Editing a minibinder against an adaptin-like protein

The target is a clathrin/coatomer adaptor adaptin-like N-terminal domain-containing protein from Rhabditida.

Target sequence: MADNQYAPLTANIVRTLTDKLYEKRKAAALDIEKLVRDLHATNQLTQLDKLLTVLRELAMASNGHTRKGGLIGLAAAAIALGKNAPPYTVHLIEPVLSCFNDPDLRVRYYACEVSCSIPKSCLRGLSL

Starting binder: MFRKMMMKLFLSSKKEAYKLLPEFLNVARAEIREELPEDSDADIERYVNIVKQIALKGIKGFPD

The predicted pose of the binder on its target:
Amino acid sequence: MADNQYAPLTANIVRTLTDKLYEKRKAAALDIEKLVRDLHATNQLTQLDKLLTVLRELAMASNGHTRKGGLIGLAAAAIALGKNAPPYTVHLIEPVLSCFNDPDLRVRYYACEVSCSIPKSCLRGLSL
Amino acid sequence: MFRKMMMKLFLSSKKEAYKLLPEFLNVARAEIREELPEDSDADIERYVNIVKQIALKGIKGFPD
């Protein structure tokens, strides 16, 4: 049985996340928020980890539209996790660090969106 | 206020970002204190220093 390479995200969510229309990207982000909340609430932590890994891979892709989509998705995940975000800090922060100085201003904008969405309690676990 | 300051910093040129950095860090400190009211002053300053180092690394790659 062939699996969606983006599982637990559907291919439709991934496509819509990178849509040119803001309203579609916003709808995909809300779908991701719901999925993250559901996976965490039902203790499907392996699936949650896979979801965050897929989003990180999108955020680090060679295609700029794909990078923006990954960052939008990570921001949605950070919002959905809220106080539960600290165990996932590396998943949320690592792609942002790689995108802060992206030559594309729009990629930097979405890295900023993720940064603003990450709860400050995640700072407790960082060492630089 | 923190969100507006983040956007202002990240969308500016390198020269402008360095000028904005002190104000950004003051706003960041206030936001961190508000969100983590029970953390010690020493911990808050550690978090601010982490934010500062991340910002400095990012600004180095900004256009100018």
């Amino acid at each position: 049985m062939a699996d969606n390479q983006y599982a637990p995200l559907t291919a439709n969510i991934v496509r819509t996340l990178t849509d040119k229309l803001y309203e579609k990207r916003k709808a995909a982000a809300l779908d991701i928020e719901k999925l993250v909340r559901d996976l965490h609430a039902t203790n499907q932590l392996t699936q949650l980890d896979k979801l965050l890994t897929v989003l990180r891979e999108l955020a680090m892709a060679s295609n700029g539209h794909t990078r923006k989509g990954g960052l939008i998705g990570l921001a949605a995940a950070a919002i959905a996790l809220g106080k539960n975000a600290p165990p996932y800090t590396v998943h949320l922060i690592e792609p942002v660090l790689s995108c802060f100085n992206d030559p594309d201003l729009r990629v930097r904008y979405y890295a900023c969106e993720v940064s603003c969405s990450i709860p400050k309690s995640c700072l407790r676990g960082l060492s630089l | 206020m923190f969100r507006k300051m983040m956007m202002k910093l990240f969308l500016s040129s390198k020269k402008e970002a360095y000028k904005l950095l002190p104000e950004f860090l003051n706003v960041a400190r206030a936001e961190i204190r508000e969100e983590l009211p029970e953390d010690s002053d020493a911990d808050i300053e550690r978090y601010v220093n982490i934010v500062k180092q991340i910002a400095l690394k990012g600004i180095k790659g900004f256009p100018d």

Every structure and binding outcome here comes from prediction, not measurement.

Where does L36S stand relative to the starting binder? It is predicted to fall far behind. The binder's L36, in a loop, rests against target K120 and S121, whereas the serine variant cannot be placed reliably on the target. Serine is probably too small and polar to replace that packing, and the start remains the running best.

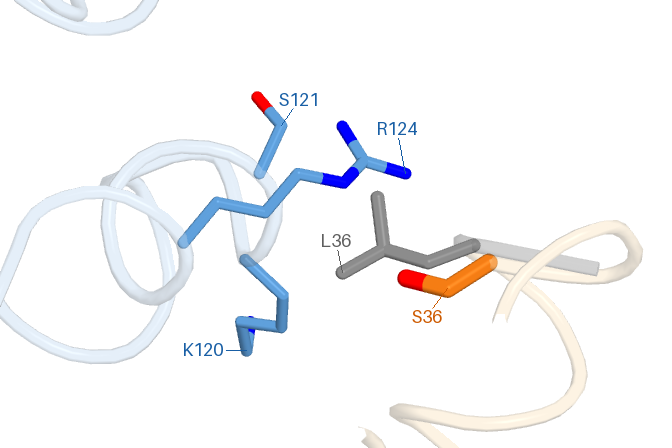
L36S near target K120, S121 and R124, with the old side chain gray, the new one orange and target residues blue. Dashes in these pictures mark polar contacts in a single prediction; the description keeps to bonds found in a majority of the models.

Would R3N+I50Y hurt how the binder sticks? Yes, it is predicted to hurt. R3, in the binder's first helix, forms a salt bridge with target E113 and touches C116, while I50, in its third helix, meets target L126 and L128. The variant's placement is uncertain, and neither edit can be blamed alone.

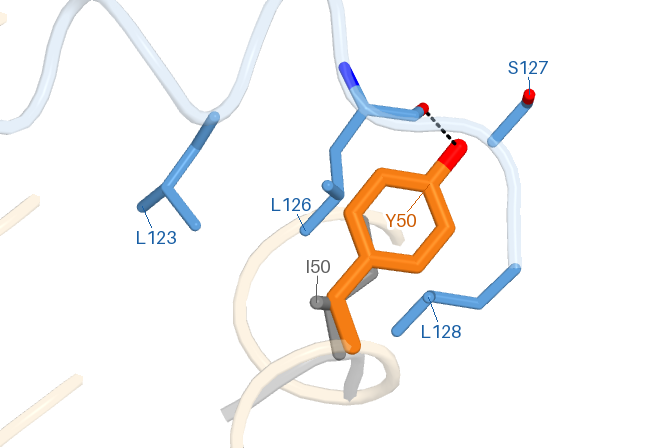
I50Y beside target L123, L126, S127 and L128.

Is binding preserved with Y47E? No, predicted binding is greatly reduced. Y47, in the binder's third helix, lies against target L123 and R124, and with glutamate no dependable binding arrangement emerges. A flexible, charged side chain seems a poor substitute for a broad ring over these residues.

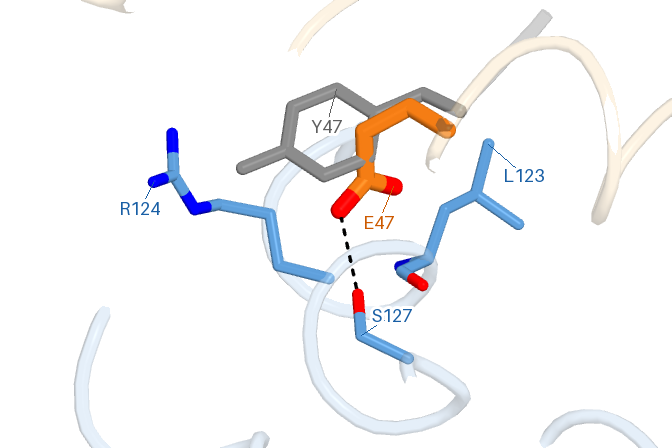
Y47E beside target L123, R124 and S127.

Is M1E+F62L likely to hurt the interaction? No, it is expected to help, and both edits enter the running best. Binder position 1 has no lasting target contact before or after. At loop position 62, phenylalanine touches target R108, while leucine meets both R108 and N101.

Elsewhere, binder F2 gains contact with target C116, binder M6 reaches target F100, and binder R3 hydrogen bonds to target Y109. Leucine may let the binder settle more snugly, though this round does not separate the edits.

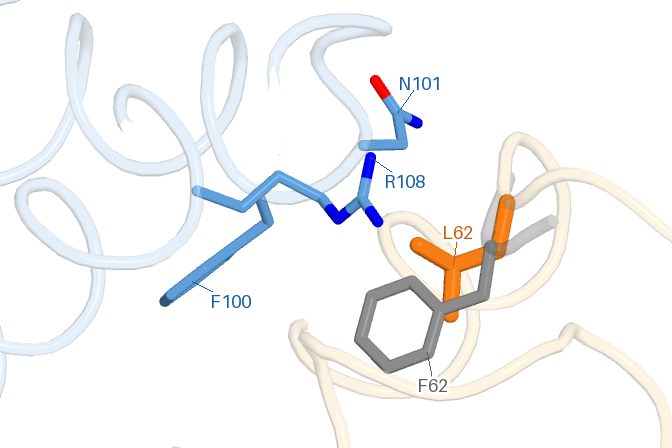
F62L beside target F100, N101 and R108.

Does R46W+G58L sacrifice binding strength? Yes, predicted strength drops sharply. In the binder's third helix, R46 hydrogen bonds to the backbone of target R124 and L126, and the backbone of G58 bonds to target N101. Tryptophan instead leans on target L128, and leucine on target F100, which binder F10 no longer touches. Contacts appear elsewhere, but apparently do not offset the lost bonds and shifted packing.

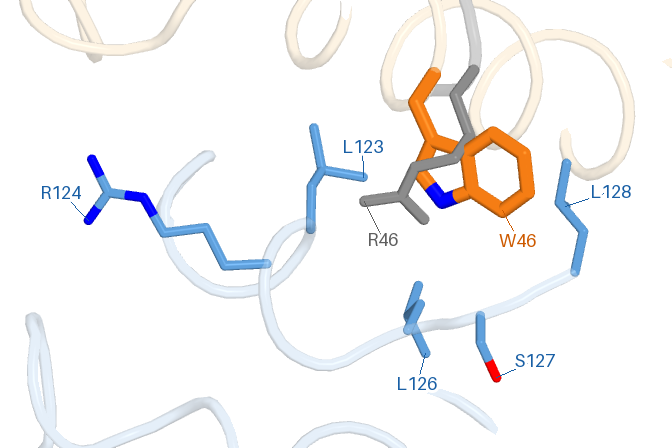
R46W near target R124, L126 and L128.

Is E38Y+I54S deleterious to binding? No, it is predicted to be roughly neutral, and the running best stays. Binder loop position 38 makes no consistent target contact with either side chain. In the third helix, I54 sits against target L97 and F100, while serine only grazes L97. The contacts do not explain why that loss costs so little.

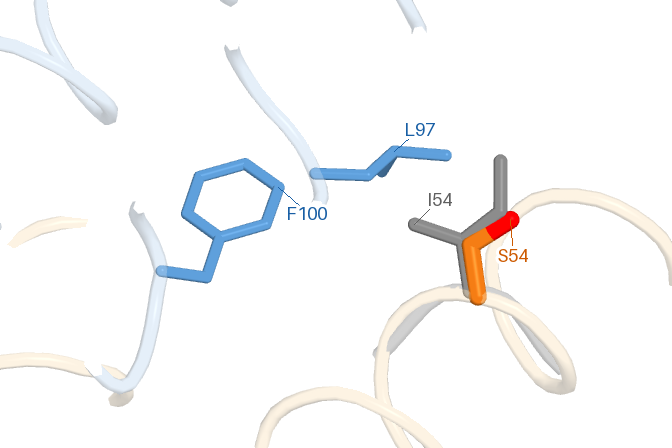
I54S beside target L97 and F100.

Where does M6D+F10W stand relative to the running best? It falls behind in predicted binding. In the binder's first helix, M6 touches target F100, C112, S115 and C116, but aspartate keeps only the cysteines. Tryptophan retains the contacts of F10 with target F100 and C112, although binder L11 loses target R108 and Y109. A charge on this largely nonpolar patch, the larger ring, or both could be responsible.

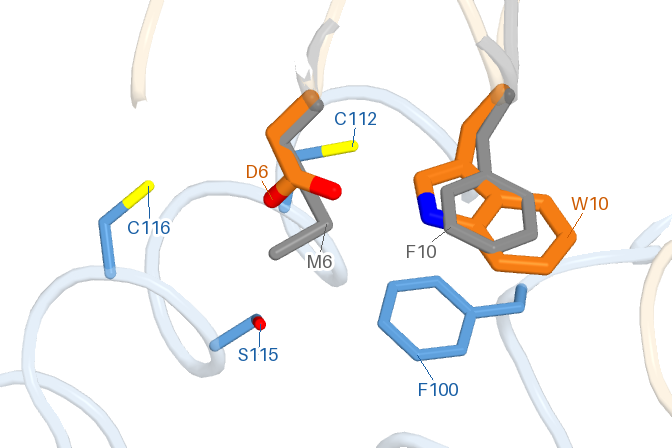
M6D+F10W beside target F100, C112, S115 and C116.

Would R46Q+Q53F hurt the binder's hold? Yes, the modelled hold is weaker. Glutamine at binder position 46 touches target S127 but lacks arginine's hydrogen bonds to the target backbone. Farther along the third helix, Q53 meets target L128, whereas phenylalanine finds no stable partner. Both replacements of R46 lose the same bonds, which suggests that they matter, although neither is tested alone.

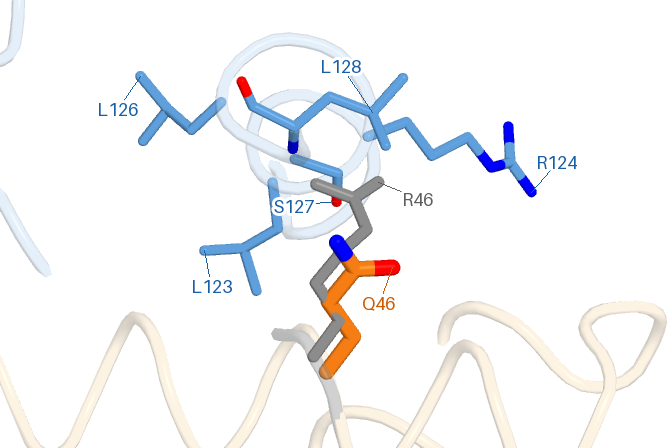
R46Q near target R124, L126 and S127.

Does the F10E+L36Q variant preserve binding? No, computed binding is much reduced. Binder F10 normally nestles against target F100 and C112, with a backbone hydrogen bond to R108, and binder L36 covers target K120 and S121. The variant has no trustworthy position on the target, plausibly because hydrophobic packing groups turn polar at both sites.

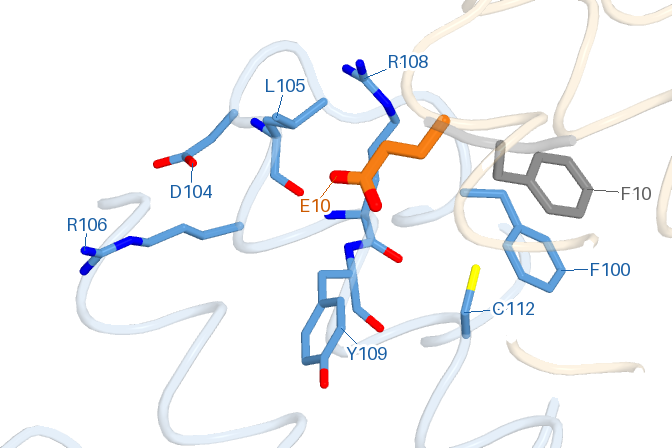
F10E, with the variant overlaid on the earlier design's pose, near target F100, R108, Y109 and C112.

Is E35N+Q53G likely to hurt the interaction? No, the predicted interaction stays about the same, and the edits are not kept. E35, in the binder's second helix, forms a salt bridge with target K120 and a hydrogen bond to its backbone, while asparagine merely touches it. Glycine at binder position 53 gives up target L128. These lost contacts appear dispensable here.

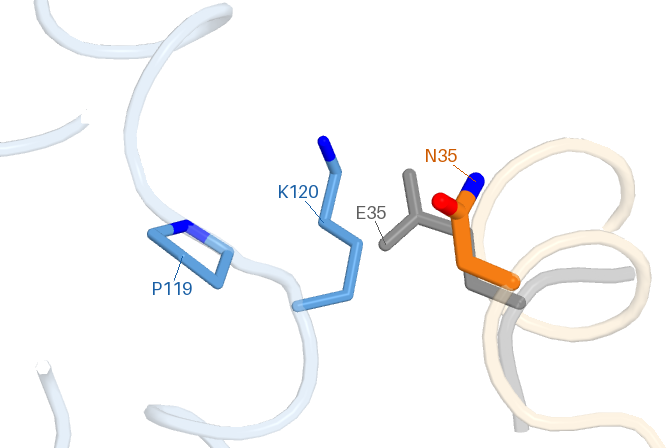
E35N beside target P119 and K120.

Does F2Y+R3H sacrifice binding strength? No, predicted strength improves, and this variant becomes the running best. In the binder's first helix, tyrosine keeps the contacts of F2 with target C116 and K120. Histidine still touches target C116, but trades arginine's salt bridge to E113 and hydrogen bond to Y109 for a hydrogen bond to E113. A compact polar partner may suit that glutamate, though either edit could supply the gain.

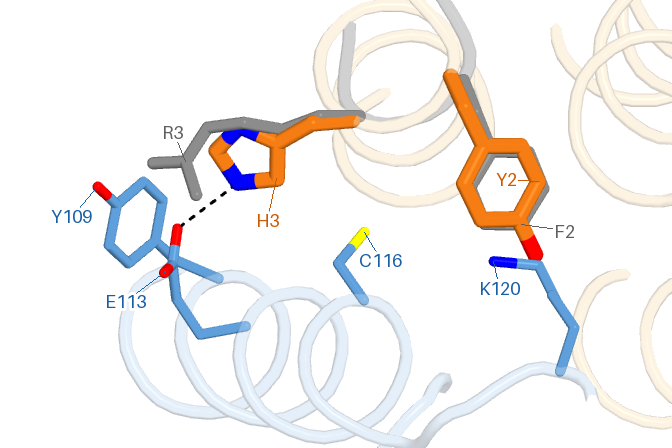
F2Y+R3H beside target Y109, E113, C116 and K120.

Is V51F deleterious to binding? Yes, it is predicted to be. V51, in the binder's third helix, touches target L123, and phenylalanine reaches K120 as well, while binder M6 loses target S115. The ring may be too bulky for this space, nudging the binder out of its earlier fit.

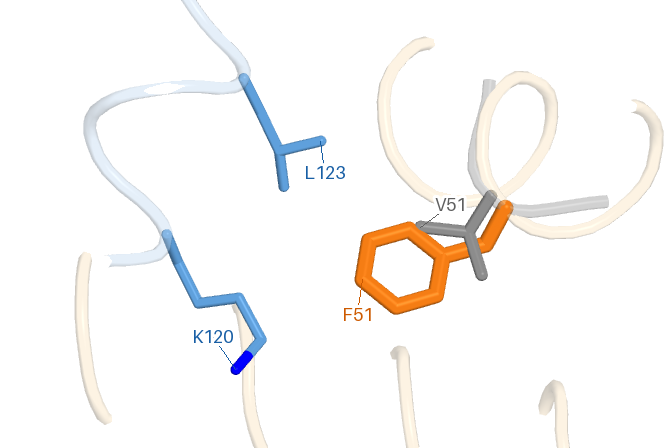
V51F beside target K120 and L123.

How does F10W+L36R compare with the running best? Its predicted binding is far behind. The variant cannot be positioned with confidence, so the fate of the packing on target F100, C112, K120 and S121 is unclear. F10W kept its contacts in an earlier round, while L36S alone was very costly, so suspicion falls mainly on losing the binder's loop leucine. Arginine might also be repelled by target K120.

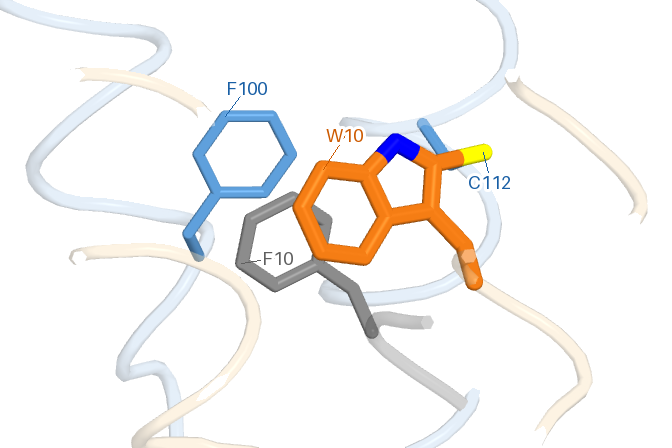
F10W beside target F100 and C112.

Would F10D+K57E hurt how the binder sticks? Yes, it is predicted to hurt badly, leaving no convincing model of the complex. K57, in the binder's third helix, only brushes target N101, whereas binder F10 lies against target F100 and C112. Swapping that ring for a short, charged side chain is the likelier cause, though the edits are not separated.

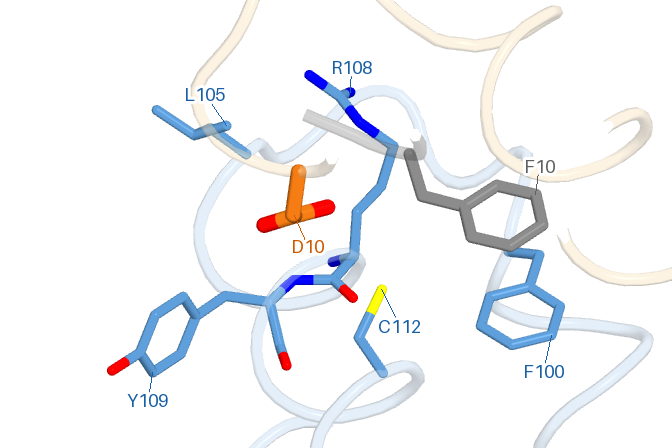
F10D near target F100, L105, R108 and C112.

Is binding preserved with F10V+L62V? No, expected binding falls steeply. Valine at binder position 10 touches target F100, R108 and C112, but the backbone hydrogen bond to R108 is gone. Valine at binder position 62 loses leucine's contacts with target N101 and R108. Both edits remain hydrophobic, which suggests that reach and shape matter too.

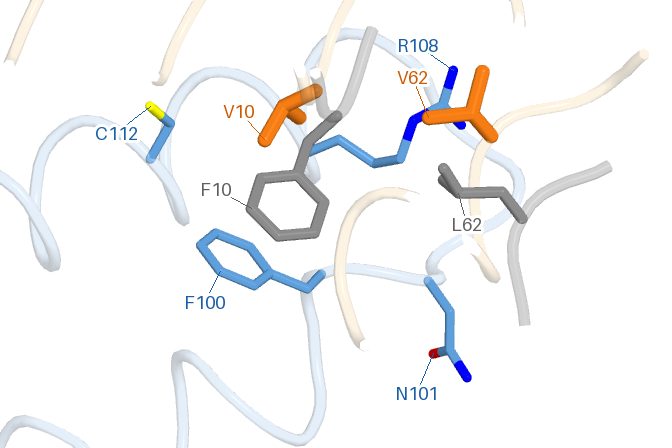
F10V+L62V beside target F100, N101, R108 and C112.

Is L11V+G58Y likely to harm the interaction? Yes, the predicted harm is large. L11, in the binder's first helix, meets target L105, R108 and Y109, and the shorter valine holds none of them. Tyrosine at binder position 58 presses on target F100, and the backbone bond to target N101 disappears. As with G58L, bulk may prevent a close approach, though both come with another edit.

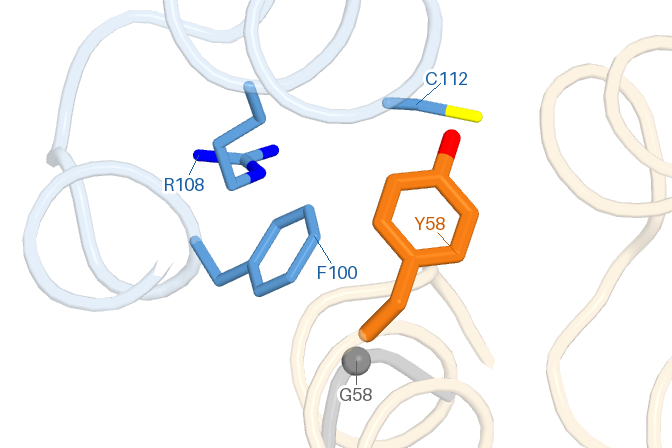
G58Y, with the old binder overlaid on the new pose, near target F100, R108 and C112.

Does M7I sacrifice binding strength? No, computed strength improves, and the edit joins the running best. M7, in the binder's first helix, touches target Y109, C112 and E113, while isoleucine touches only Y109. A less flexible side chain may suit that ring, but the contacts alone do not explain the gain.

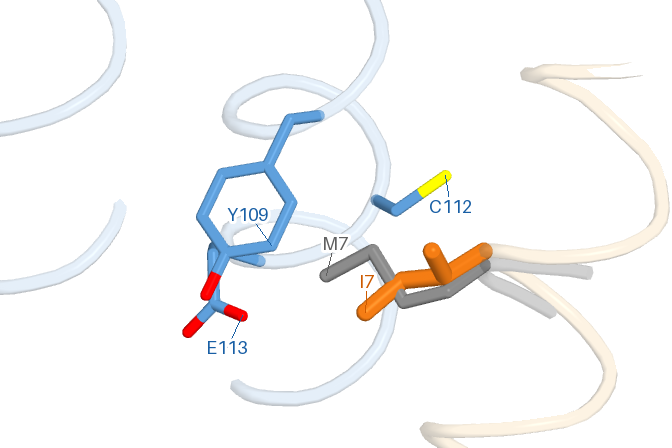
M7I beside target Y109, C112 and E113.

The best design overall carries M1E+F2Y+R3H+M7I+F62L. It is predicted to bind far better than the start, and its interface is modelled with confidence.

Final binder: EYHKMMIKLFLSSKKEAYKLLPEFLNVARAEIREELPEDSDADIERYVNIVKQIALKGIKGLPD

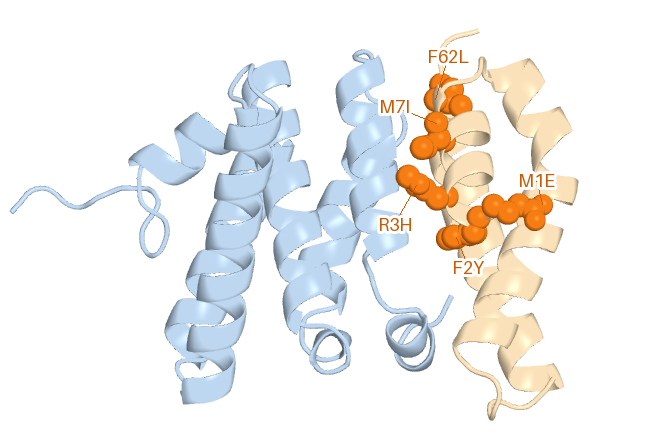
The whole final complex, with the target pale blue, the binder pale orange and side chains that differ from the start as orange spheres.

Against this target, the predictions favor well-fitted hydrophobic side chains along the binder's first helix: M6 and F10 over target F100 and C112, and I7 and L11 against target Y109. Nearby, they favor an aromatic residue at binder position 2 together with histidine at 3, facing target E113. Around target K120 to R124, they favor leucine at binder position 36, tyrosine at 47 and a compact valine at 51. Those three choices and I7 rest on single edits, so their support is the most direct.

Paired edits also point toward arginine at binder position 46 to bond with the target backbone, glycine at 58 to approach target N101, and leucine at 62 to reach target N101 and R108. Binder positions 35, 38, 53 and 54 seem more forgiving. The predictions disfavor polar or charged replacements at binder position 36, acidic residues at 6, 10 and 47, added bulk at 51 and 58, and shortening to valine at 10, 11 and 62.